# An antibody Fv against a Pyronemataceae acylphosphatase

The binder covered a surface formed by two helices and their neighboring loops on an acylphosphatase from Pyronemataceae. This document describes computed structures and predicted binding effects; nothing was measured.

Target sequence: MVSALKRIHFTAHGGIVQGVYFRVHTVKAAEQLQLTGWVRNLPSGTAVEGEAQGPEDRLKEFLKAVDKGPPGSHVVRLDQKAIPLKESEEGFRKVKSYEQPPV

Starting Fv: VH: EVKLEESGGGLVQPGGSMKLSCATSGFTFGYFAMDWVRQSPEKGLEWVAEIMVSPLVTATYYAESVKGRFTISRDDSKRRVYLQMNTLRAEDTGIYYCTGIDMGKGYIEYWGQGTLVTVSA VL: DVVMTQTPLSLPVSLGNQASISCRSSQSLLDSAGNNYLHWYLQKPGQSPKLLIYKASNRASGVPDRFSGSGSGTDFTLKISRVEAEDLGVYFCSQTLEHPFTFGSGTKLEIK

Co-folded model of the target and the binder:
Amino acid sequence: MVSALKRIHFTAHGGIVQGVYFRVHTVKAAEQLQLTGWVRNLPSGTAVEGEAQGPEDRLKEFLKAVDKGPPGSHVVRLDQKAIPLKESEEGFRKVKSYEQPPV
Amino acid sequence: EVKLEESGGGLVQPGGSMKLSCATSGFTFGYFAMDWVRQSPEKGLEWVAEIMVSPLVTATYYAESVKGRFTISRDDSKRRVYLQMNTLRAEDTGIYYCTGIDMGKGYIEYWGQGTLVTVSA
Amino acid sequence: DVVMTQTPLSLPVSLGNQASISCRSSQSLLDSAGNNYLHWYLQKPGQSPKLLIYKASNRASGVPDRFSGSGSGTDFTLKISRVEAEDLGVYFCSQTLEHPFTFGSGTKLEIK
């Protein structure tokens, strides 16, 4: 049984979503679910954004994990938006706040 | 009162193995990432490894100099942290500290007293 | 990796005088919330390091107000307004913005 391949842009609004441990949690959750994409801190200081690609059922599980977060985090809202698929993307990685995200 | 007590250090030959242990108390263990940091005269303080636990995953990170040779682990029921060190080299010699980071704060808040590891022929 | 550069490496000081220690990072430690993930530790002789200042400017519990941290981004300073004998030891800066976490080489504060 195979879910349709989808790509989303997501934004997790805190509370508390800062620091390296939220992004570590997000990356590891995506890796466990075999998703590709990226995550970074946003300039606002209260949000983290990223893109994730994979089967829709795995993306739903991923978003549940992001919403829950690691100990010491607090997500107050999780936004998502469908975006076009990317070809030939490998892995899921952290992106620095000042870096251009992969196109 | 927070306590972190390392044990298991000693003298070991190059290529040998050693397992360090850290007993912890006085804080909510599940809220903390646990790290090993070592100190030598030549390199000063050097971060070695970290283990954190979240609802879906356990994440481990290693300094490049120890990847593939060292394994960090934790036992949350016993509030203990371990560092299995294999294929030891002379440059692994140093004082090894168990350290704790509240994942909501994001800095090393607590240090143990350290245990000495000497790798010498 | 984020490289942390401390100066000076040795700082002889007379008791009662001010001491100032610099830490520079190879990339900004400022997050988008305005927090600098730069921390200061003191290792007194024969002891393990202890937290002194967190997030550039916040004193840890029990740290006297003669210690102050300042700076942002890539340049940070630790000041001790009136050095006492108990302040002697090695001071380290550290970053926890990104893995691997990294430390400065240390500044040894000693009596002149």

Residues are numbered sequentially along each chain, with no antibody numbering scheme. Binder residues carry the prefix VH or VL, and all others belong to the target.

In the starting model, VH A33, VH E50, VH M52, VH I101 and VH M103 surrounded Y21. CDR-H2 ran along the helix bearing V24, H25 and K28, while CDR-L1 reached the loops around Q18 and P43. Each variant was built on and compared with the working design, the best one up to that point.

## CDR-L3 and the surroundings of Y21

The first variant was VL G34N/H99R. VL G34 in CDR-L1 had no stable target contact, and VL H99 in CDR-L3 only grazed V20, V24 and K94. Scoring the pair suggested poorer binding, and it was not kept. The variant could not be placed reliably on the target. An arginine near K94 may have been repelled, or the loop may have needed the flexibility of glycine, but the effects were not separated.

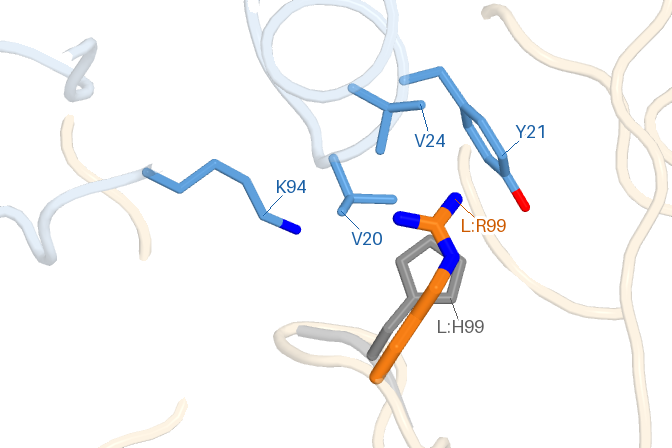
VL H99R overlaid on the earlier pose near V20, Y21, V24 and K94, with the old side chain gray, the new one orange and target residues blue. In every panel, a dashed line is a polar contact in that particular model; the text follows the consensus of the predictions, so the two can differ.

VH D35R reversed the charge of a CDR-H1 residue that lay near Y21 without holding a contact. As far as target binding went, the mutation was predicted to be detrimental, and it was dropped. No dependable binding geometry emerged. This position usually faces inward near the VH–VL junction, where a long cationic side chain could disturb the floor of the binding site.

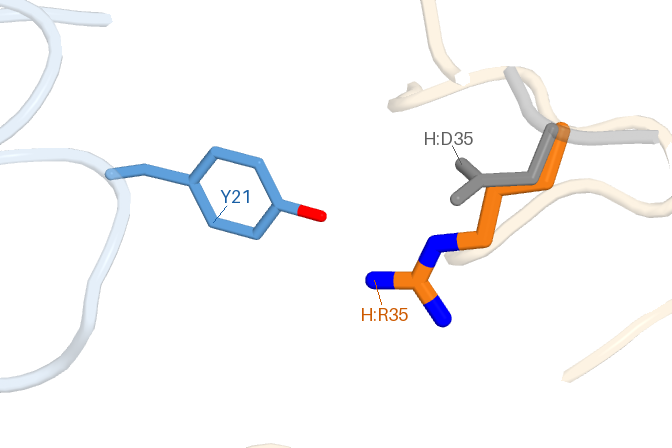
VH D35R overlaid on the earlier pose beside Y21.

VL H99N/F101M altered two CDR-L3 rings: the histidine skimming V20, V24 and K94, and a phenylalanine at the edge of Y21. The result was a predicted loss of affinity, so the working design stood. The orientation of the Fv became uncertain. The rings may have supported the site more than their light contacts implied, although neither was tested alone.

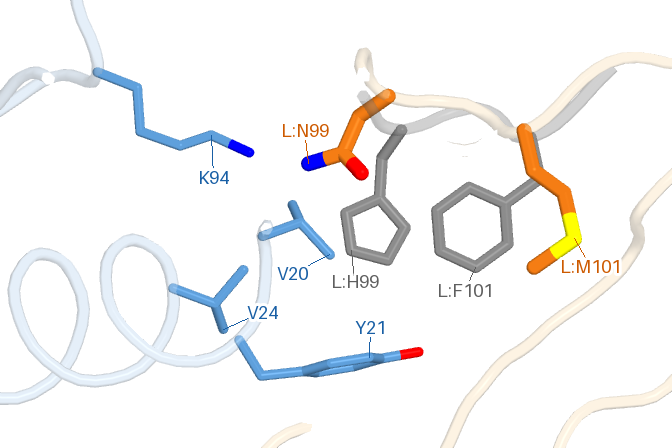
VL H99N/F101M overlaid on the earlier pose with V20, Y21, V24 and K94.

VH S54N replaced a CDR-H2 serine that hydrogen-bonded to H25 and lay against both H25 and P70. The computed verdict was detrimental, and the serine stayed. The model did not settle on a trustworthy complex. Asparagine can also form hydrogen bonds, but its larger amide probably fitted less well in a space that suited a short hydroxyl.

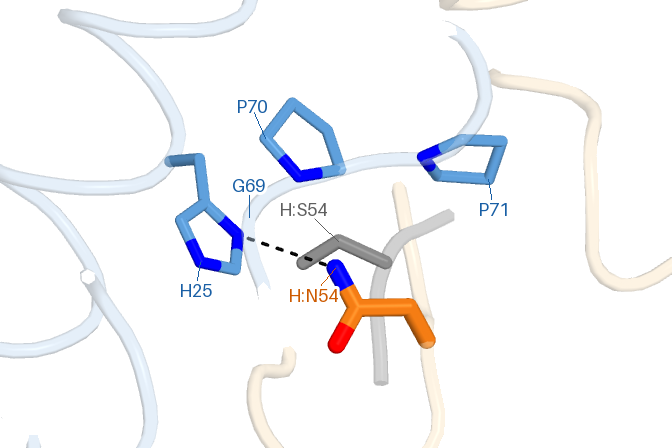
VH S54N with H25, G69, P70 and P71.

VH E50Y exchanged a CDR-H2 glutamate that both touched Y21 and hydrogen-bonded to it. The mutation was predicted to be unfavorable for binding and was discarded. Its contacts could not be assigned with confidence. A carboxylate is a good acceptor for a tyrosine hydroxyl, and losing that partner was a likely cost, perhaps compounded by the bulk of the new ring.

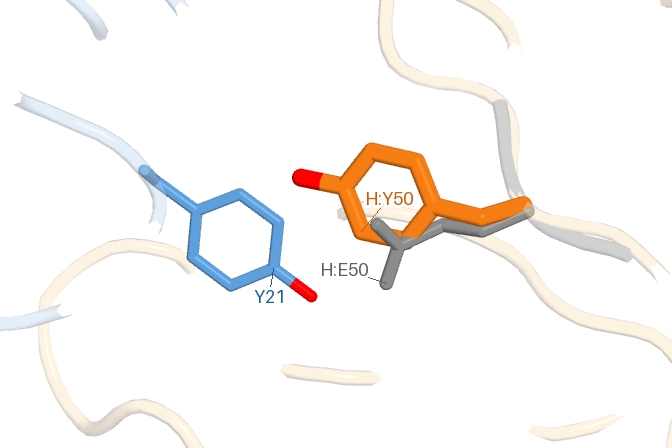
VH E50Y overlaid on the earlier pose next to Y21.

## CDR-H2 and the light-chain loops

VH P55E/VL S32N changed opposite edges of the interface. VH P55 rested on K68, while VL S32 touched P43 and hydrogen-bonded to the backbones of L42 and G45. With both in place, the binder was expected to bind about as well as before, and the pair was not adopted. VH E55 added a salt bridge to K68, and VL N32 lay against L42, P43 and S97 without the former hydrogen bonds. A gain may have offset a loss, or these peripheral contacts may have mattered little.

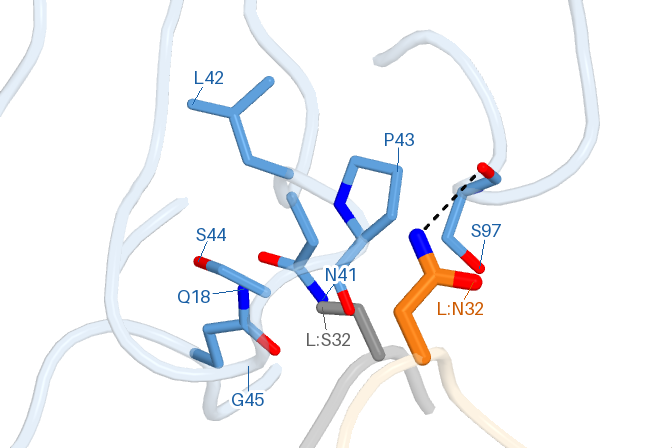
VL S32N among Q18, N41, L42, P43, S44, G45 and S97.

In VH V57F/VL E98S, the valine had been seated against K28, A29 and Q32, whereas the CDR-L3 glutamate had no persistent partner. Scoring suggested weaker binding, and both mutations were set aside. No reliable complex was obtained. Phenylalanine may have been too large to lie against the helix, though removal of the VL charge could also have contributed.

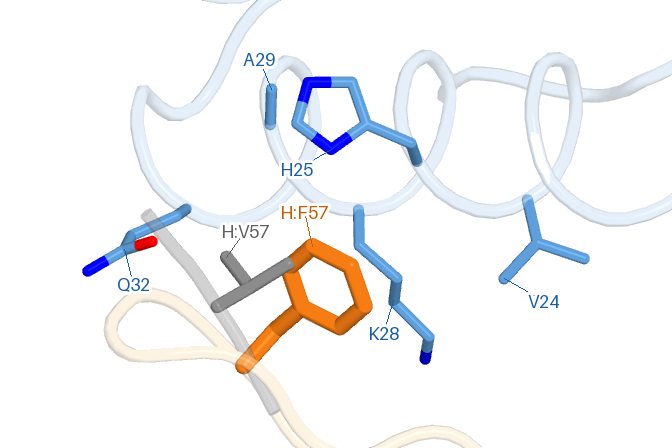
VH V57F with V24, H25, K28, A29 and Q32.

VH E50I/VL T96V substituted aliphatic side chains for the glutamate bonded to Y21 and for a CDR-L3 threonine that brushed V20. For target binding, the combination was predicted to be detrimental and was not retained. The binding mode was again unresolved. Isoleucine cannot accept a hydrogen bond from Y21, so the result agreed with VH E50Y in pointing to a need for the carboxylate. The share due to VL T96V remained unknown.

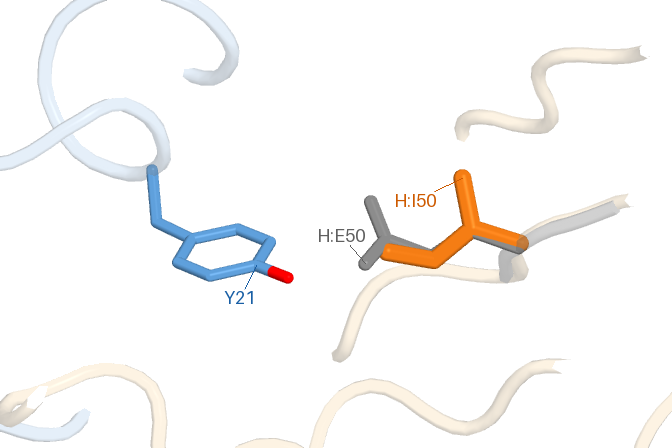
VH E50I overlaid on the earlier pose next to Y21.

VL Y37G/E98M removed a CDR-L1 tyrosine in marginal contact with G19 and replaced the unpaired CDR-L3 glutamate. Predicted affinity was roughly at parity, leaving the working design unchanged. Neither new residue engaged the target steadily, and VL S32 lost its hydrogen bond to the L42 backbone. That bond and the two original side chains apparently contributed little at this stage, which made VH V57F the likelier cause of the VH V57F/VL E98S result.

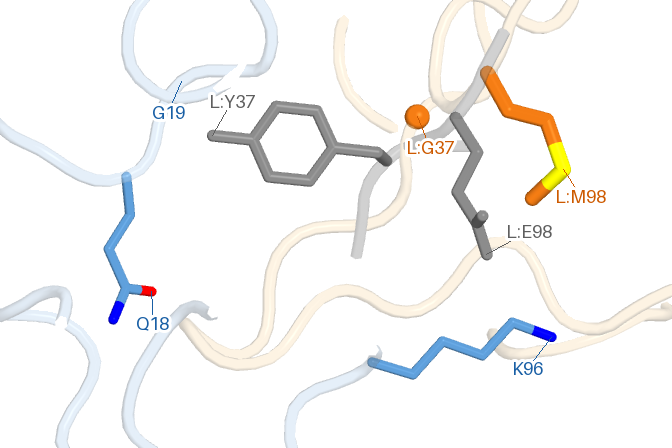
VL Y37G/E98M near Q18, G19 and K96.

## CDR-H3 and the helix face

VH I101Y/G104A enlarged two CDR-H3 residues, an isoleucine set against Y21 and a glycine just within reach of P71 and G72. The modelled verdict was detrimental, and the pair was rejected. The Fv had no well-defined position on the target. Crowding of Y21 by the new tyrosine was a reasonable explanation, although an effect of the alanine could not be excluded.

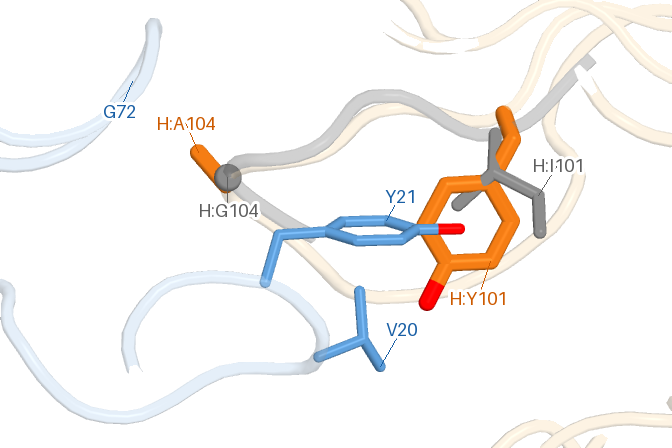
VH I101Y/G104A with V20, Y21 and G72.

VH A59V added two methyl groups to a CDR-H2 residue lying against K28. This was computed to be unfavorable for binding, so alanine was retained. The predicted arrangement of the complex was unreliable. The binder may have approached the helix too closely here to accommodate a branched side chain.

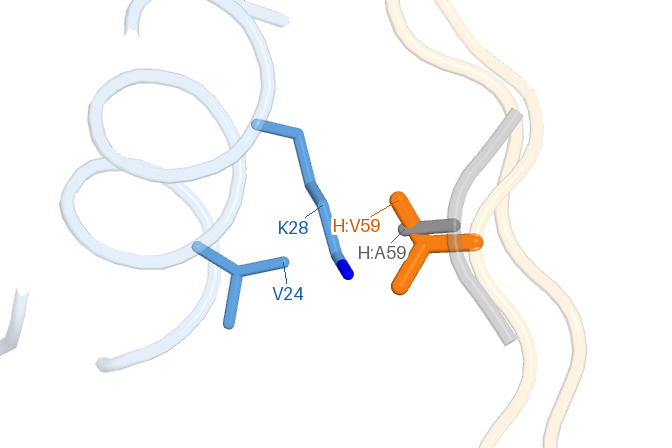
VH A59V beside V24 and K28.

VH M52F/G104S changed the methionine that spanned Y21 and V24, along with the glycine bordering P71 and G72. The predictions indicated that this binder plausibly bound far better, and it became the working design. VH F52 kept both contacts and extended to H25, while VH S104 still made only glancing contact. The backbones of VH T58 and VH T60 gained hydrogen bonds to Q32 and K28, respectively, and VH L56 reached K64. VH V57 left K28, and VL S32 gave up its contacts with L42 and P43.

A rigid aromatic ring probably filled the space among Y21, V24 and H25 better than methionine, helping to seat CDR-H2 along the helix. The serine arrived with it, however, and could have contributed by shaping CDR-H3.

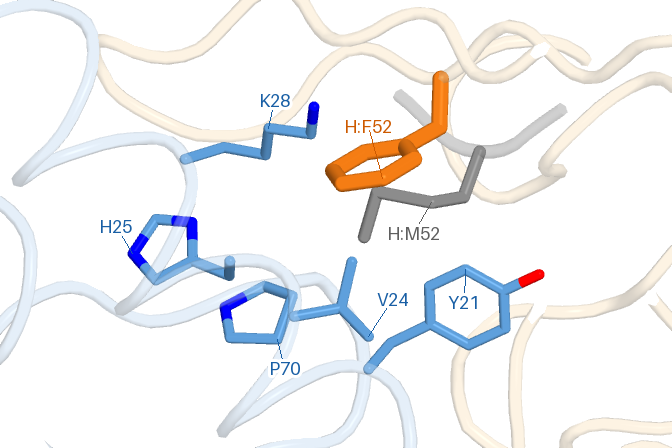
VH M52F with Y21, V24, H25, K28 and P70.

## The P71 loop and CDR-L1

VH Y31N replaced the CDR-H1 tyrosine that lay on P71. Scoring suggested much poorer binding than for the new working design, and the tyrosine was kept. Asparagine still touched P71, but CDR-H2 shifted: VH P55, VH L56 and VH V57 lost contact with G69, K64 and H25, respectively. VH V57 returned to K28, and VL E98 formed a salt bridge with R23. Aromatic rings stack well on proline, and a small amide probably could not provide the same anchorage.

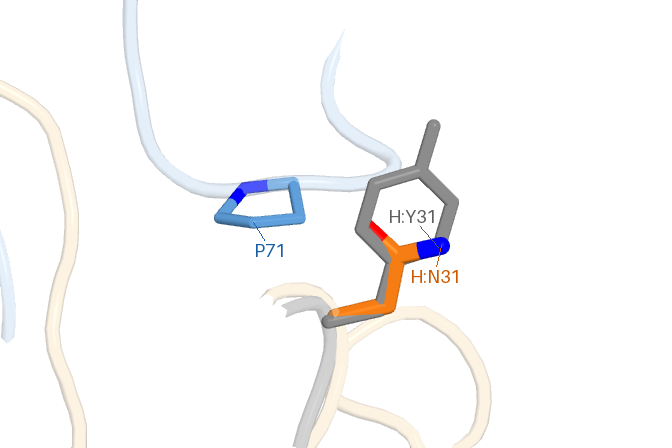
VH Y31N against P71.

VH A33G/VL S32I removed a methyl group that touched Y21 and replaced a serine that by then hydrogen-bonded to Q18, N41 and S97. In terms of target binding, the pair was predicted to be strongly detrimental, and it was abandoned. No credible placement was found. Glycine may have left a gap beside Y21, and isoleucine put a nonpolar side chain among polar partners. Either could have accounted for the result.

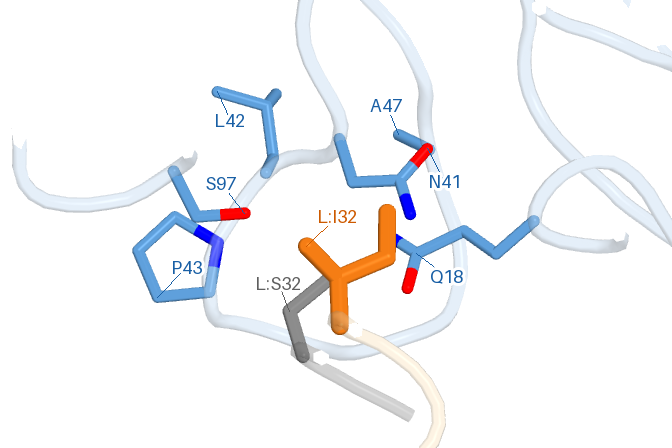
VL S32I overlaid on the earlier pose with Q18, N41, L42, P43, A47 and S97.

VH S104I introduced a branched hydrophobic residue where serine had only skirted P71 and G72. The variant gave a predicted loss of affinity and was not carried forward. Isoleucine made contact with I16, G72 and S73, and VH S54 gained packing on H25. However, VH P55 left G69, and the VH T60 backbone lost its hydrogen bond to K28. The added bulk may have nudged the Fv out of its fit along the helix, outweighing the new contacts.

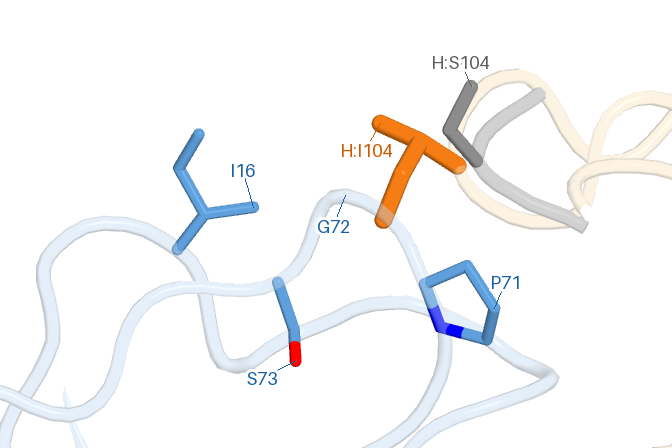
VH S104I with I16, P71, G72 and S73.

VL A33N placed an amide at a CDR-L1 position that only lightly touched Q18 in the working design. The computed verdict was beneficial, and the variant became the working design. VL N33 rested against Q18 and hydrogen-bonded to its backbone, while VL D31 gained a salt bridge with R23. The hydrogen bonds from VL Q27 to K96 and from VL S32 to Q18 were lost. The amide likely supplied a partner for exposed loop backbone, which a methyl group could not do.

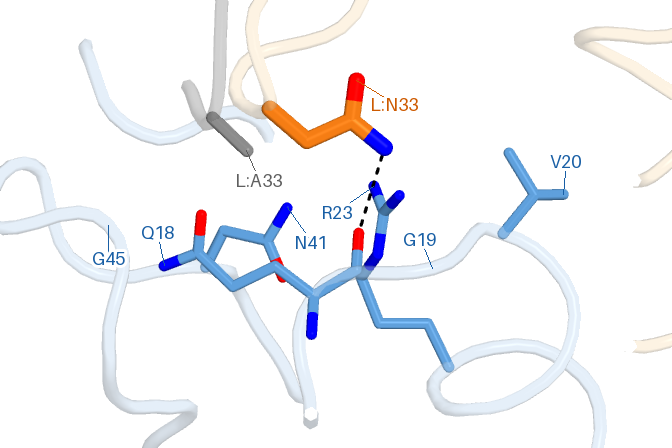
VL A33N with Q18, G19, V20, R23, N41 and G45.

## The complete interface

The best design overall combined VH M52F/G104S with VL A33N. It was predicted to bind far better than the starting Fv, with a confidently modelled interface.

Final Fv: VH: EVKLEESGGGLVQPGGSMKLSCATSGFTFGYFAMDWVRQSPEKGLEWVAEIFVSPLVTATYYAESVKGRFTISRDDSKRRVYLQMNTLRAEDTGIYYCTGIDMSKGYIEYWGQGTLVTVSA VL: DVVMTQTPLSLPVSLGNQASISCRSSQSLLDSNGNNYLHWYLQKPGQSPKLLIYKASNRASGVPDRFSGSGSGTDFTLKISRVEAEDLGVYFCSQTLEHPFTFGSGTKLEIK

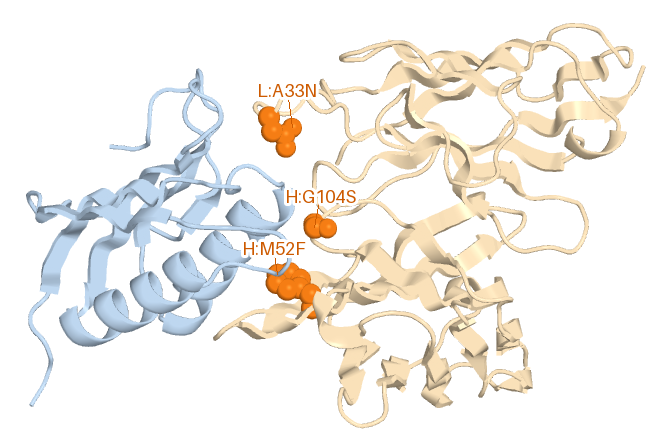
The final complex, with the target pale blue, the binder pale orange and side chains that differ from the start shown as orange spheres.

The predictions favored a close enclosure of Y21, with a carboxylate at VH 50 and nonpolar side chains at VH A33, VH I101 and VH M103. They also favored an aromatic ring at VH 31 against P71, and phenylalanine at VH 52 among Y21, V24 and H25, although the latter was tested only together with VH S104.

Along the helix, compact residues at VH S54, VH A59 and probably VH V57 were preferred, with the CDR-H2 region close enough for its backbone to bond to K28 and Q32. On the light-chain side, the models favored polar groups: VL N33 at the Q18 backbone, VL S32 at N41 and VL D31 at R23. VL E98 paired with K94 in the final model, though it had earlier appeared dispensable.

The predictions argued against added bulk at VH 54 and VH 59, isoleucine at VH 104, arginine at VH 35, and loss of the VH E50 carboxylate or the VH Y31 ring. Extra contacts brought no predicted gain when they came with a loosening of CDR-H2 on the target.